Researcher: The target is an integrase DNA-binding domain-containing protein from Gammaproteobacteria.

Target sequence: MPLTDTAIRNAKPADKARKQFDGGGLYLEVAPSGGKWWRLKYRYGGKEKRLSLGVYPDVPLKDARERRDEARKLLANDIDPSEHRQAQKAAKEDRVANSFEAGAKVTSLHENRSA

Starting nanobody, numbered sequentially like the target: QVQLVESGGGLVQAGGSLRLSCAASGSISSINVMGWYRQAPGKQRELVATIISSGSTNYADSVKGRFTISRDNAKNTVYLQMNSLKPEDTAVYYCRHIELPRGGLLDYWGQGTQVTVSS

A model of the two together, with the target as the first chain:
Amino acid sequence: MPLTDTAIRNAKPADKARKQFDGGGLYLEVAPSGGKWWRLKYRYGGKEKRLSLGVYPDVPLKDARERRDEARKLLANDIDPSEHRQAQKAAKEDRVANSFEAGAKVTSLHENRSA
Amino acid sequence: QVQLVESGGGLVQAGGSLRLSCAASGSISSINVMGWYRQAPGKQRELVATIISSGSTNYADSVKGRFTISRDNAKNTVYLQMNSLKPEDTAVYYCRHIELPRGGLLDYWGQGTQVTVSS
């Protein structure tokens, strides 16, 4: 049975973490502390895996479902959503590093010419 | 738009080796997935191997330990080193390039290259 906004708001913590499933592998994990985390349960390469999709209410139900659907599209195309996220993070870090190094080289060459 | 050109296919005896190449050209995103799929006569196209732009790989069980996928991001080229070839590996091998823009998926396929493994 898919989740509703009311069910999410009214979800209460218990002694152990609780899972409430929306469908397609998406669930809300309610921590004993009361935190509410979106997770995707999926299989890849014969292994069961999970992916964090954000924290309620910063990520509302609609956005969590969109993130689930995007991850499931990757899976349908033989791509691990977790590995894809790591590739995005690595590419962002490389772009920042290259811009910093390129900027330093240009500044150094300019200073040398002025000198 | 991305264009893919495969090369390296051919006829080889069982136990032999081949190296396939696929060069991607056009407007290429730095975040992409490239891979190899194959289709034998009368069968559905199946995954052989994928490699993400970060270098992470995935292989079909039937080729693990015999095939190695690699990529050269500077040349936008993916390679498939195929060792210990078996007649069962006979197929048309297709290069695939996937980009994942926000909210979408761009999916490109090469023309295919024939690999024939004789017994």
């Amino acid at each position: 049975m898919p989740l509703t906004d009311t069910a999410i708001r009214n979800a209460k913590p218990a002694d152990k973490a609780r899972k409430q499933f929306d469908g397609g592998g998406l669930y809300l994990e309610v921590a004993p502390s009361g935190g509410k985390w979106w997770r995707l349960k999926y299989r890849y390469g014969g292994k069961e895996k999970r992916l964090s999709l954000g924290v309620y209410p910063d990520v509302p139900l609609k956005d969590a479902r969109e993130r689930r659907d995007e991850a499931r599209k990757l899976l349908a195309n033989d791509i691990d959503p977790s590995e894809h996220r790591q590739a995005q993070k690595a590419a962002k870090e490389d772009r920042v590093a290259n811009s910093f190094e390129a900027g330093a080289k240009v500044t150094s060459l300019h200073e040398n010419r002025s000198a | 738009q991305v264009q893919l050109v495969e090369s390296g296919g051919g006829l080889v005896q069982a136990g032999g080796s081949l190296r396939l190449s696929c060069a991607a050209s056009g407007s290429i995103s730095s975040i992409n997935v490239m891979g190899w799929y194959r289709q034998a006569p009368g069968k559905q196209r199946e995954l052989v191997a994928t490699i993400i732009s970060s270098g992470s790989t995935n292989y079909a069980d039937s080729v693990k330990g015999r095939f190695t996928i690699s990529r050269d991001n500077a040349k936008n080229t993916v390679y498939l080193q195929m060792n210990s070839l078996k007649p069962e590996d006979t197929a048309v091998y297709y290069c695939r390039h996937i980009e994942l823009p926000r909210g979408g998926l761009l999916d490109y396929w090469g023309q295919g290259t024939q690999v024939t493994v004789s017994s």

Modeller: All structures and binding outcomes here are computed predictions, not measurements.

Researcher: The first mutant is G104P, in the binder's CDR3. What does the glycine touch, and what does the substitution do to binding?

Modeller: The starting design has no reliable pose, so no contacts can be assigned. Predicted binding is essentially unchanged, and the mutant's placement is just as uncertain. Proline restricts the backbone, but that brings no evident benefit here, so we keep the starting design.

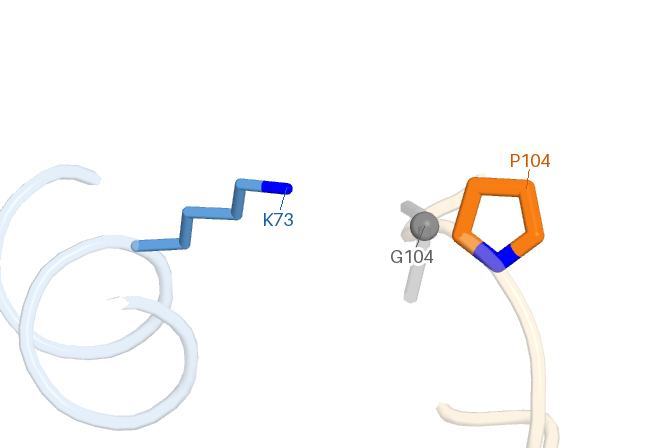
Binder substitution G104P is shown with target K73, with old side chains gray, new ones orange and target residues blue. Throughout, dashed lines are the polar contacts of just the one model drawn; only those that persist from model to model count as bonds in the text.

Researcher: Take V33F in CDR1, N58W in CDR2 and L105Q in CDR3 together, again with no known contacts. Is this a worse binder?

Modeller: Yes, it is predicted to bind worse. It adds two aromatics and makes a hydrophobic position polar, but without a dependable pose I can't single out a cause.

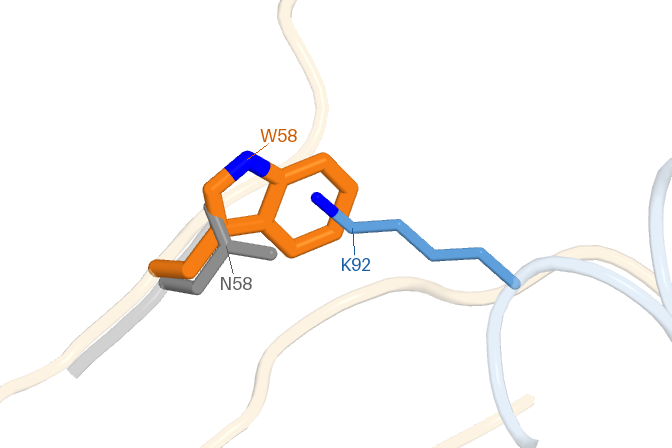
N58W is shown with target K92, with the old binder overlaid on the new pose.

Researcher: How would S53G, in CDR2, change engagement with the target?

Modeller: The serine has no established partner, and modelled engagement stays about the same. Removing its side chain should loosen the loop, but no clear pose emerges, and the substitution is dropped.

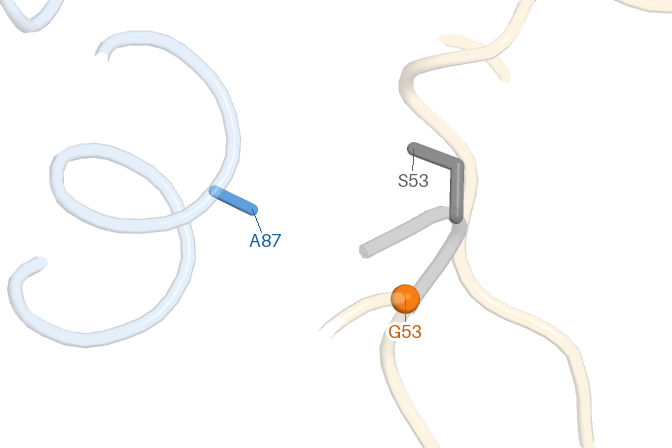
S53G is shown with target A87.

Researcher: Is L105R predicted to be the better binder?

Modeller: No, it is predicted to be worse than the starting design. Neither residue can be placed with confidence, so contacts don't explain the cost of trading leucine for a positive charge.

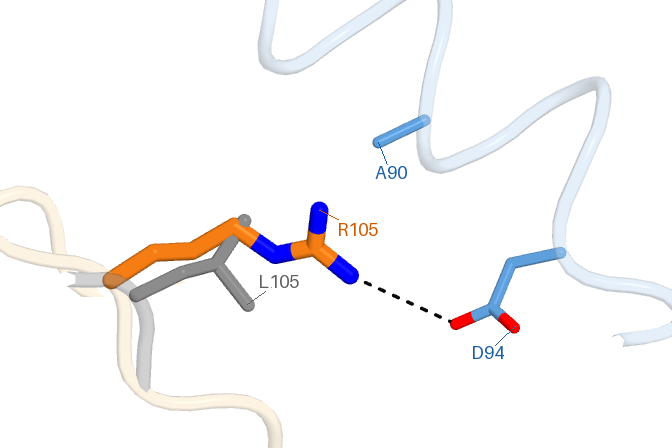
L105R is shown with target A90 and D94, with the old binder superimposed on the new pose.

Researcher: L105D gives the same leucine's position a negative charge. Which way does that push binding?

Modeller: Downward, in the prediction, and the pose remains unresolved. Since both charges do worse, I infer that the trouble may be the loss of a hydrophobic side chain.

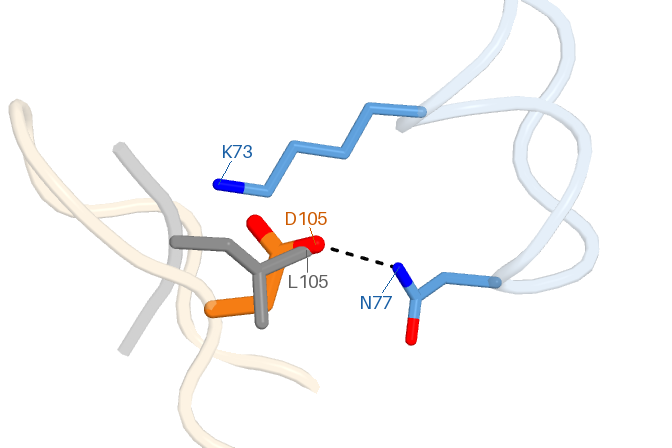
L105D is shown with target K73 and N77.

Researcher: Does G103Y, at another CDR3 glycine without a known partner, give better affinity?

Modeller: No, computed affinity is about equal. Tyrosine offers a ring and a hydroxyl, but no trustworthy interface forms. The starting sequence is still the best design so far.

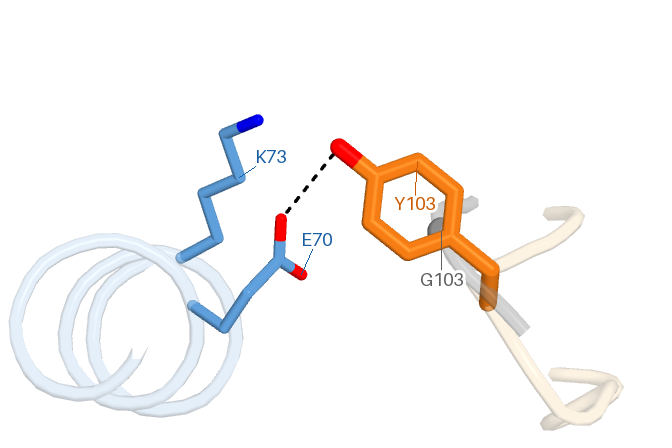
G103Y is shown with target E70 and K73, with the old binder overlaid on the new pose.

Researcher: What follows from T50K and S54K together in CDR2?

Modeller: Neither original residue has contacts I can trust, and predicted binding becomes weaker. Two small hydroxyl side chains become long, positive ones, but the pose is too uncertain to say which matters or why.

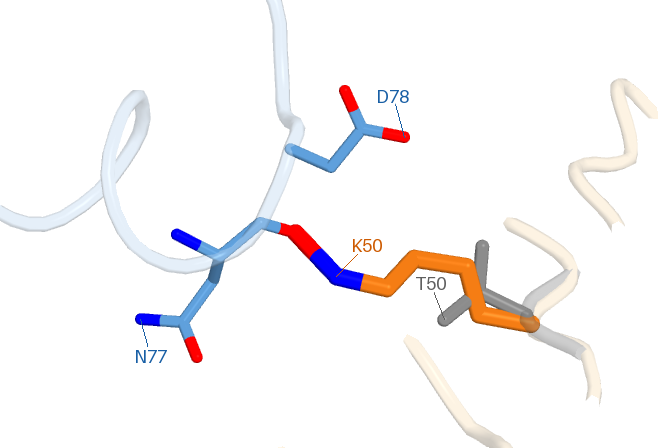
T50K is shown with target N77 and D78, with the old binder superimposed on the new pose.

Researcher: Next are I52T in CDR2 and R96H in CDR3, whose original contacts are also unknown. Does the binder get worse?

Modeller: Yes, it is expected to bind worse. Position 52 becomes smaller and more polar, while 96 loses reach and most of its charge. No convincing pose appears to help separate the two.

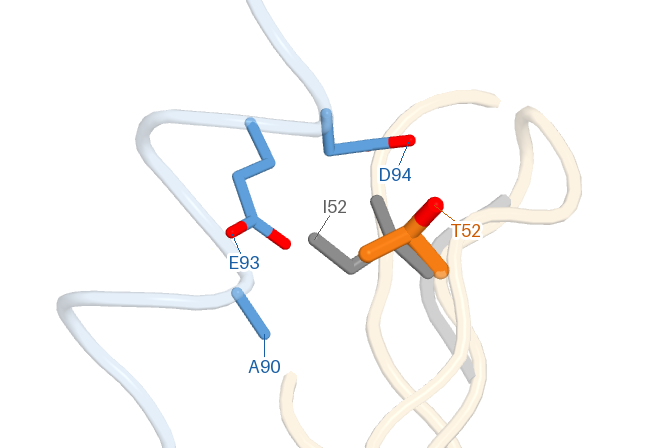
I52T is shown with target A90, E93 and D94, with the old binder overlaid on the new pose.

Researcher: How would L105F change engagement, starting from that same unplaced leucine?

Modeller: It strengthens predicted engagement, and a defined pose appears. F105 rests against K73 and N77 on a target helix. A broad nonpolar ring can probably cover the carbon portions of those side chains better than leucine, which also fits the poor showing of charged residues here. This becomes the best design so far.

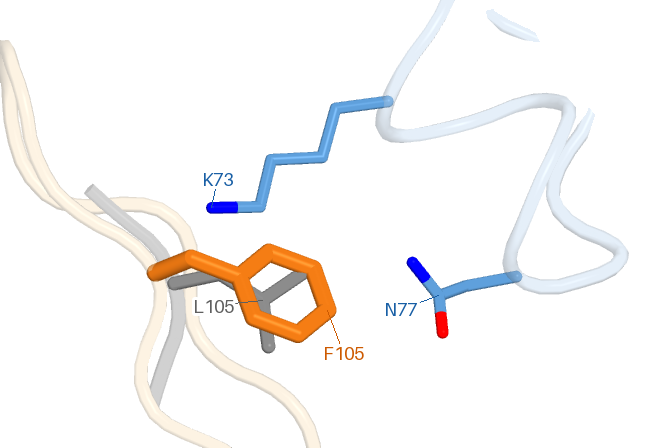
L105F is shown with target K73 and N77.

Researcher: In that design, binder L100 in CDR3 packs against target L74 and H84. Is L100F predicted to improve on it?

Modeller: No, it is predicted to be worse, and the pose becomes unreliable. The larger ring may not fit with the binder seated as it is, though I have no new contacts to confirm that.

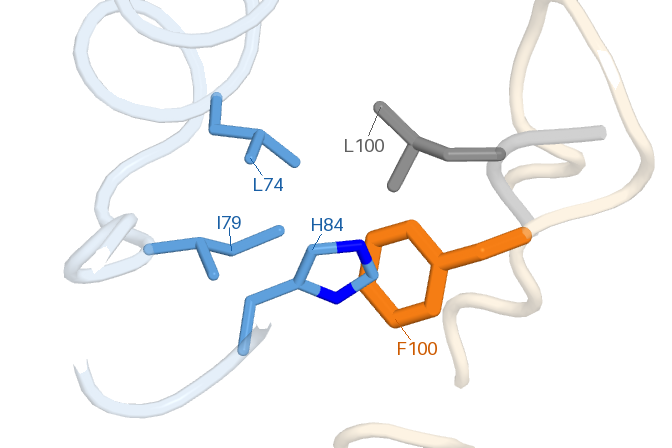
L100F is shown with target L74, I79 and H84.

Researcher: Now combine L100F with I52V and I98L. Binder I52 lies against target E83, and binder I98 against target I79. Where does binding go?

Modeller: The prediction goes down, again with no secure pose. All three positions stay hydrophobic, so shape may matter, but L100F already loses alone and I can't judge the other two. We keep the L105F design.

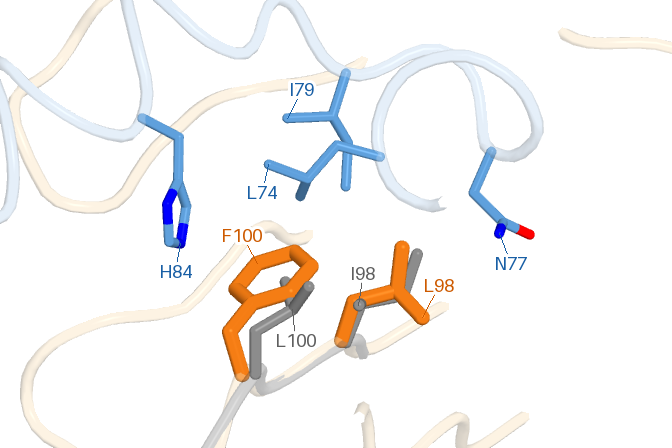
L100F and I98L are shown with target L74, N77, I79 and H84, with the mutant overlaid on the earlier design's pose.

Researcher: Does I52Y, replacing that isoleucine beside target E83, give better affinity?

Modeller: Yes, modelled affinity improves. Y52 still packs against E83 and adds hydrogen bonds to target Y44 and the backbone of D80. Tyrosine probably suits this spot because it preserves packing while reaching polar partners that isoleucine cannot bond with.

The pose also shifts. Binder R96 gains a salt bridge with target D78 and a hydrogen bond to the N77 backbone, and binder L100 meets target I79. Y52 is carried forward with F105.

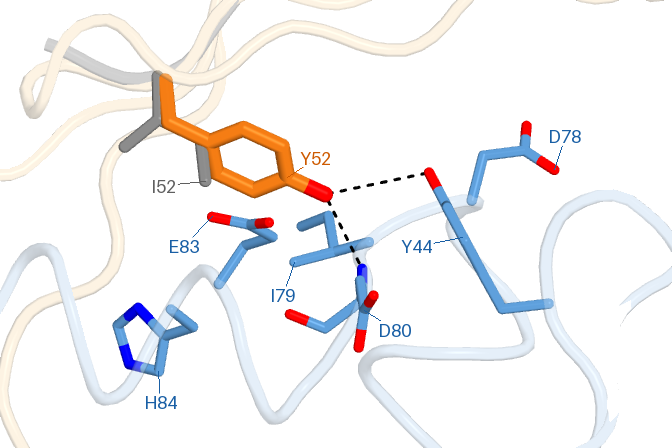
I52Y is shown with target Y44, D78, I79, D80, E83 and H84, with the old binder superimposed on the new pose.

Researcher: Consider Y52R, S56K and R96N. Binder Y52 and R96 make the contacts you just described, and S56 in CDR2 hydrogen-bonds to target E83. What happens to binding?

Modeller: It is predicted to become far weaker, and no credible pose remains. Positive residues near target D80 and E83 might look complementary, but this mutant replaces three hydrogen-bonding side chains, including the one in the salt bridge. Losing that network is a plausible cause, though I can't apportion the blame. The best design so far stays.

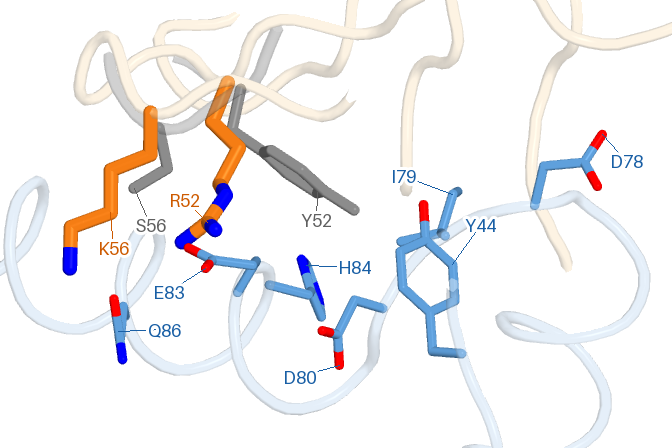
Y52R and S56K are shown with target Y44, D78, I79, D80, E83, H84 and Q86, with the mutant overlaid on the earlier design's pose.

Researcher: What about V33Q with L106Q? Binder V33 packs against target I79, while L106 in CDR3 only grazes target L109 and H110. Is the result a worse binder?

Modeller: No, it is predicted to bind better, and both substitutions are kept. Q33 stays against I79 and adds a hydrogen bond to the target's D78 backbone, while Q106 has no lasting contact. An amide able to reach that loop may be the advantage, but neither substitution is tested alone.

The binder shifts as well. Its Y52 exchanges the bonds to target Y44 and D80 for packing and a hydrogen bond with H84. Binder I31 gains contact with target A87, and binder S54 loses it.

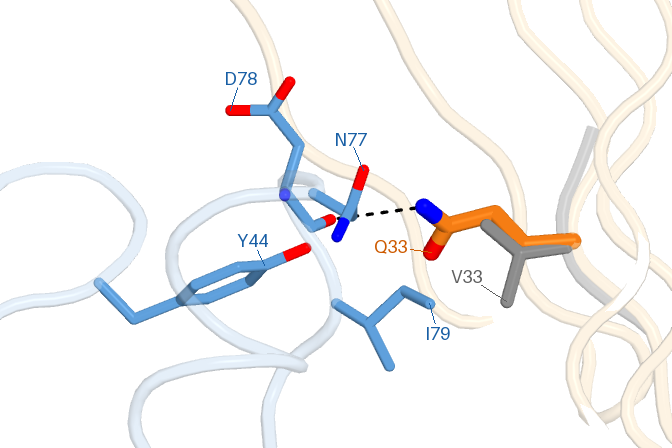
V33Q is shown with target Y44, N77, D78 and I79, with the old binder superimposed on the new pose.

Researcher: Binder I31, in CDR1, now sits against target A87 and Q88. How would I31Y change engagement?

Modeller: Engagement is computed to strengthen, making this the best design so far. Y31 lies along target Q86, A87 and A90 and hydrogen-bonds to E83. The small alanines likely leave room for a ring to lie on the helix, with an acid within reach of its hydroxyl.

In the shifted pose, binder S30 bonds to target D94, and binder Y52 leaves H84 to recover its bonds to Y44 and D80. Framework residue L47 loses contact with target D78.

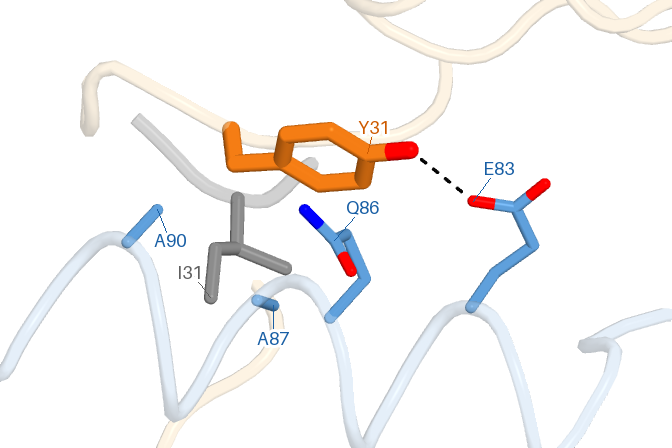
I31Y is shown with target E83, Q86, A87 and A90, with the old binder overlaid on the new pose.

Researcher: Take N58M, L100F and Q106P together. Binder N58 touches target Y44, and Q106 has no stable partner. Binder L100 packs against target I79, H84 and A87, and its backbone bonds to Q88. Is this mutant predicted to be better?

Modeller: Yes, it is predicted better, and all three are kept. M58 covers target Y44 and G45, F100 retains the leucine's contacts, and P106 makes no consistent contact. Binder Y31 trades target E83 and Q86 for packing on A91 and a hydrogen bond to D94. Binder S30 loses its bond to D94, and L47 returns to target D78.

Methionine may pack more broadly and proline may steady CDR3, but none can be credited alone. L100F loses in the earlier background, so either the changed pose accommodates it or the other two outweigh its cost.

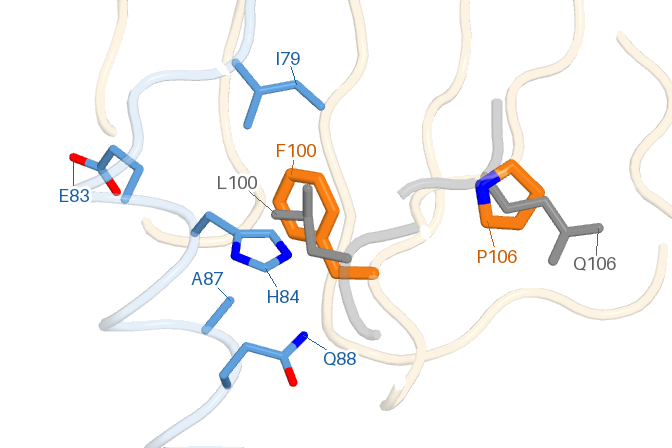
L100F and Q106P are shown with target I79, E83, H84, A87 and Q88.

Researcher: Which design is best overall?

Modeller: That last mutant, which has a confident modelled interface and is predicted to bind far better than the start. It carries I31Y, V33Q, I52Y, N58M, L100F, L105F and L106P.

Its sequence is: QVQLVESGGGLVQAGGSLRLSCAASGSISSYNQMGWYRQAPGKQRELVATIYSSGSTMYADSVKGRFTISRDNAKNTVYLQMNSLKPEDTAVYYCRHIEFPRGGFPDYWGQGTQVTVSS

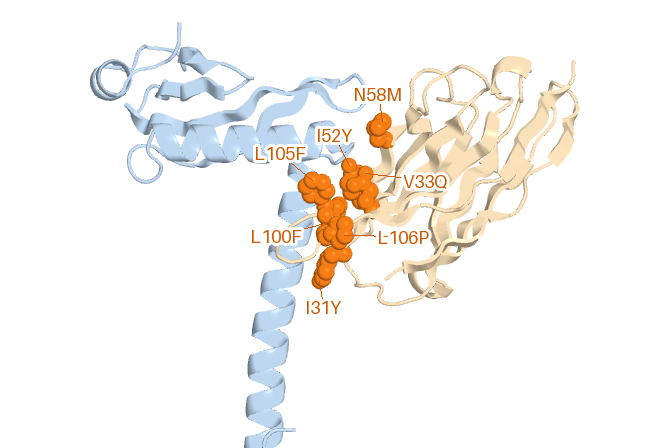
The whole final complex is shown with the target pale blue, the binder pale orange and side chains that differ from the start as orange spheres.

Researcher: What does this target want from a binder?

Modeller: The predictions favor aromatic packing on its helices and hydrogen bonds to the loop between them. The clearest support is for three binder positions, each improved by a single substitution. Phenylalanine at 105 covers target K73, L74, N77 and I79. Tyrosine at 52 packs and hydrogen-bonds among target Y44, D80 and E83. Tyrosine at 31 lies over target A87, A90 and A91 and reaches D94.

Other preferences rest on contacts and combined substitutions. Binder I98 and F100 put hydrophobic side chains on target I79, and M58 puts one on Y44. Target D78 takes a salt bridge from binder R96 and hydrogen bonds from Q33 and framework Y37. Target E83 pairs with the small hydroxyl side chains of binder S54 and S56, and target Q88 with the CDR3 backbone.

The predictions argue against charge at binder position 105, and against swapping the polar network for lysines and arginines simply because acids are nearby. Extra bulk at 100 appears to depend on context. Binder R102 remains close to the like-charged target R95, a possible liability that no mutant tests.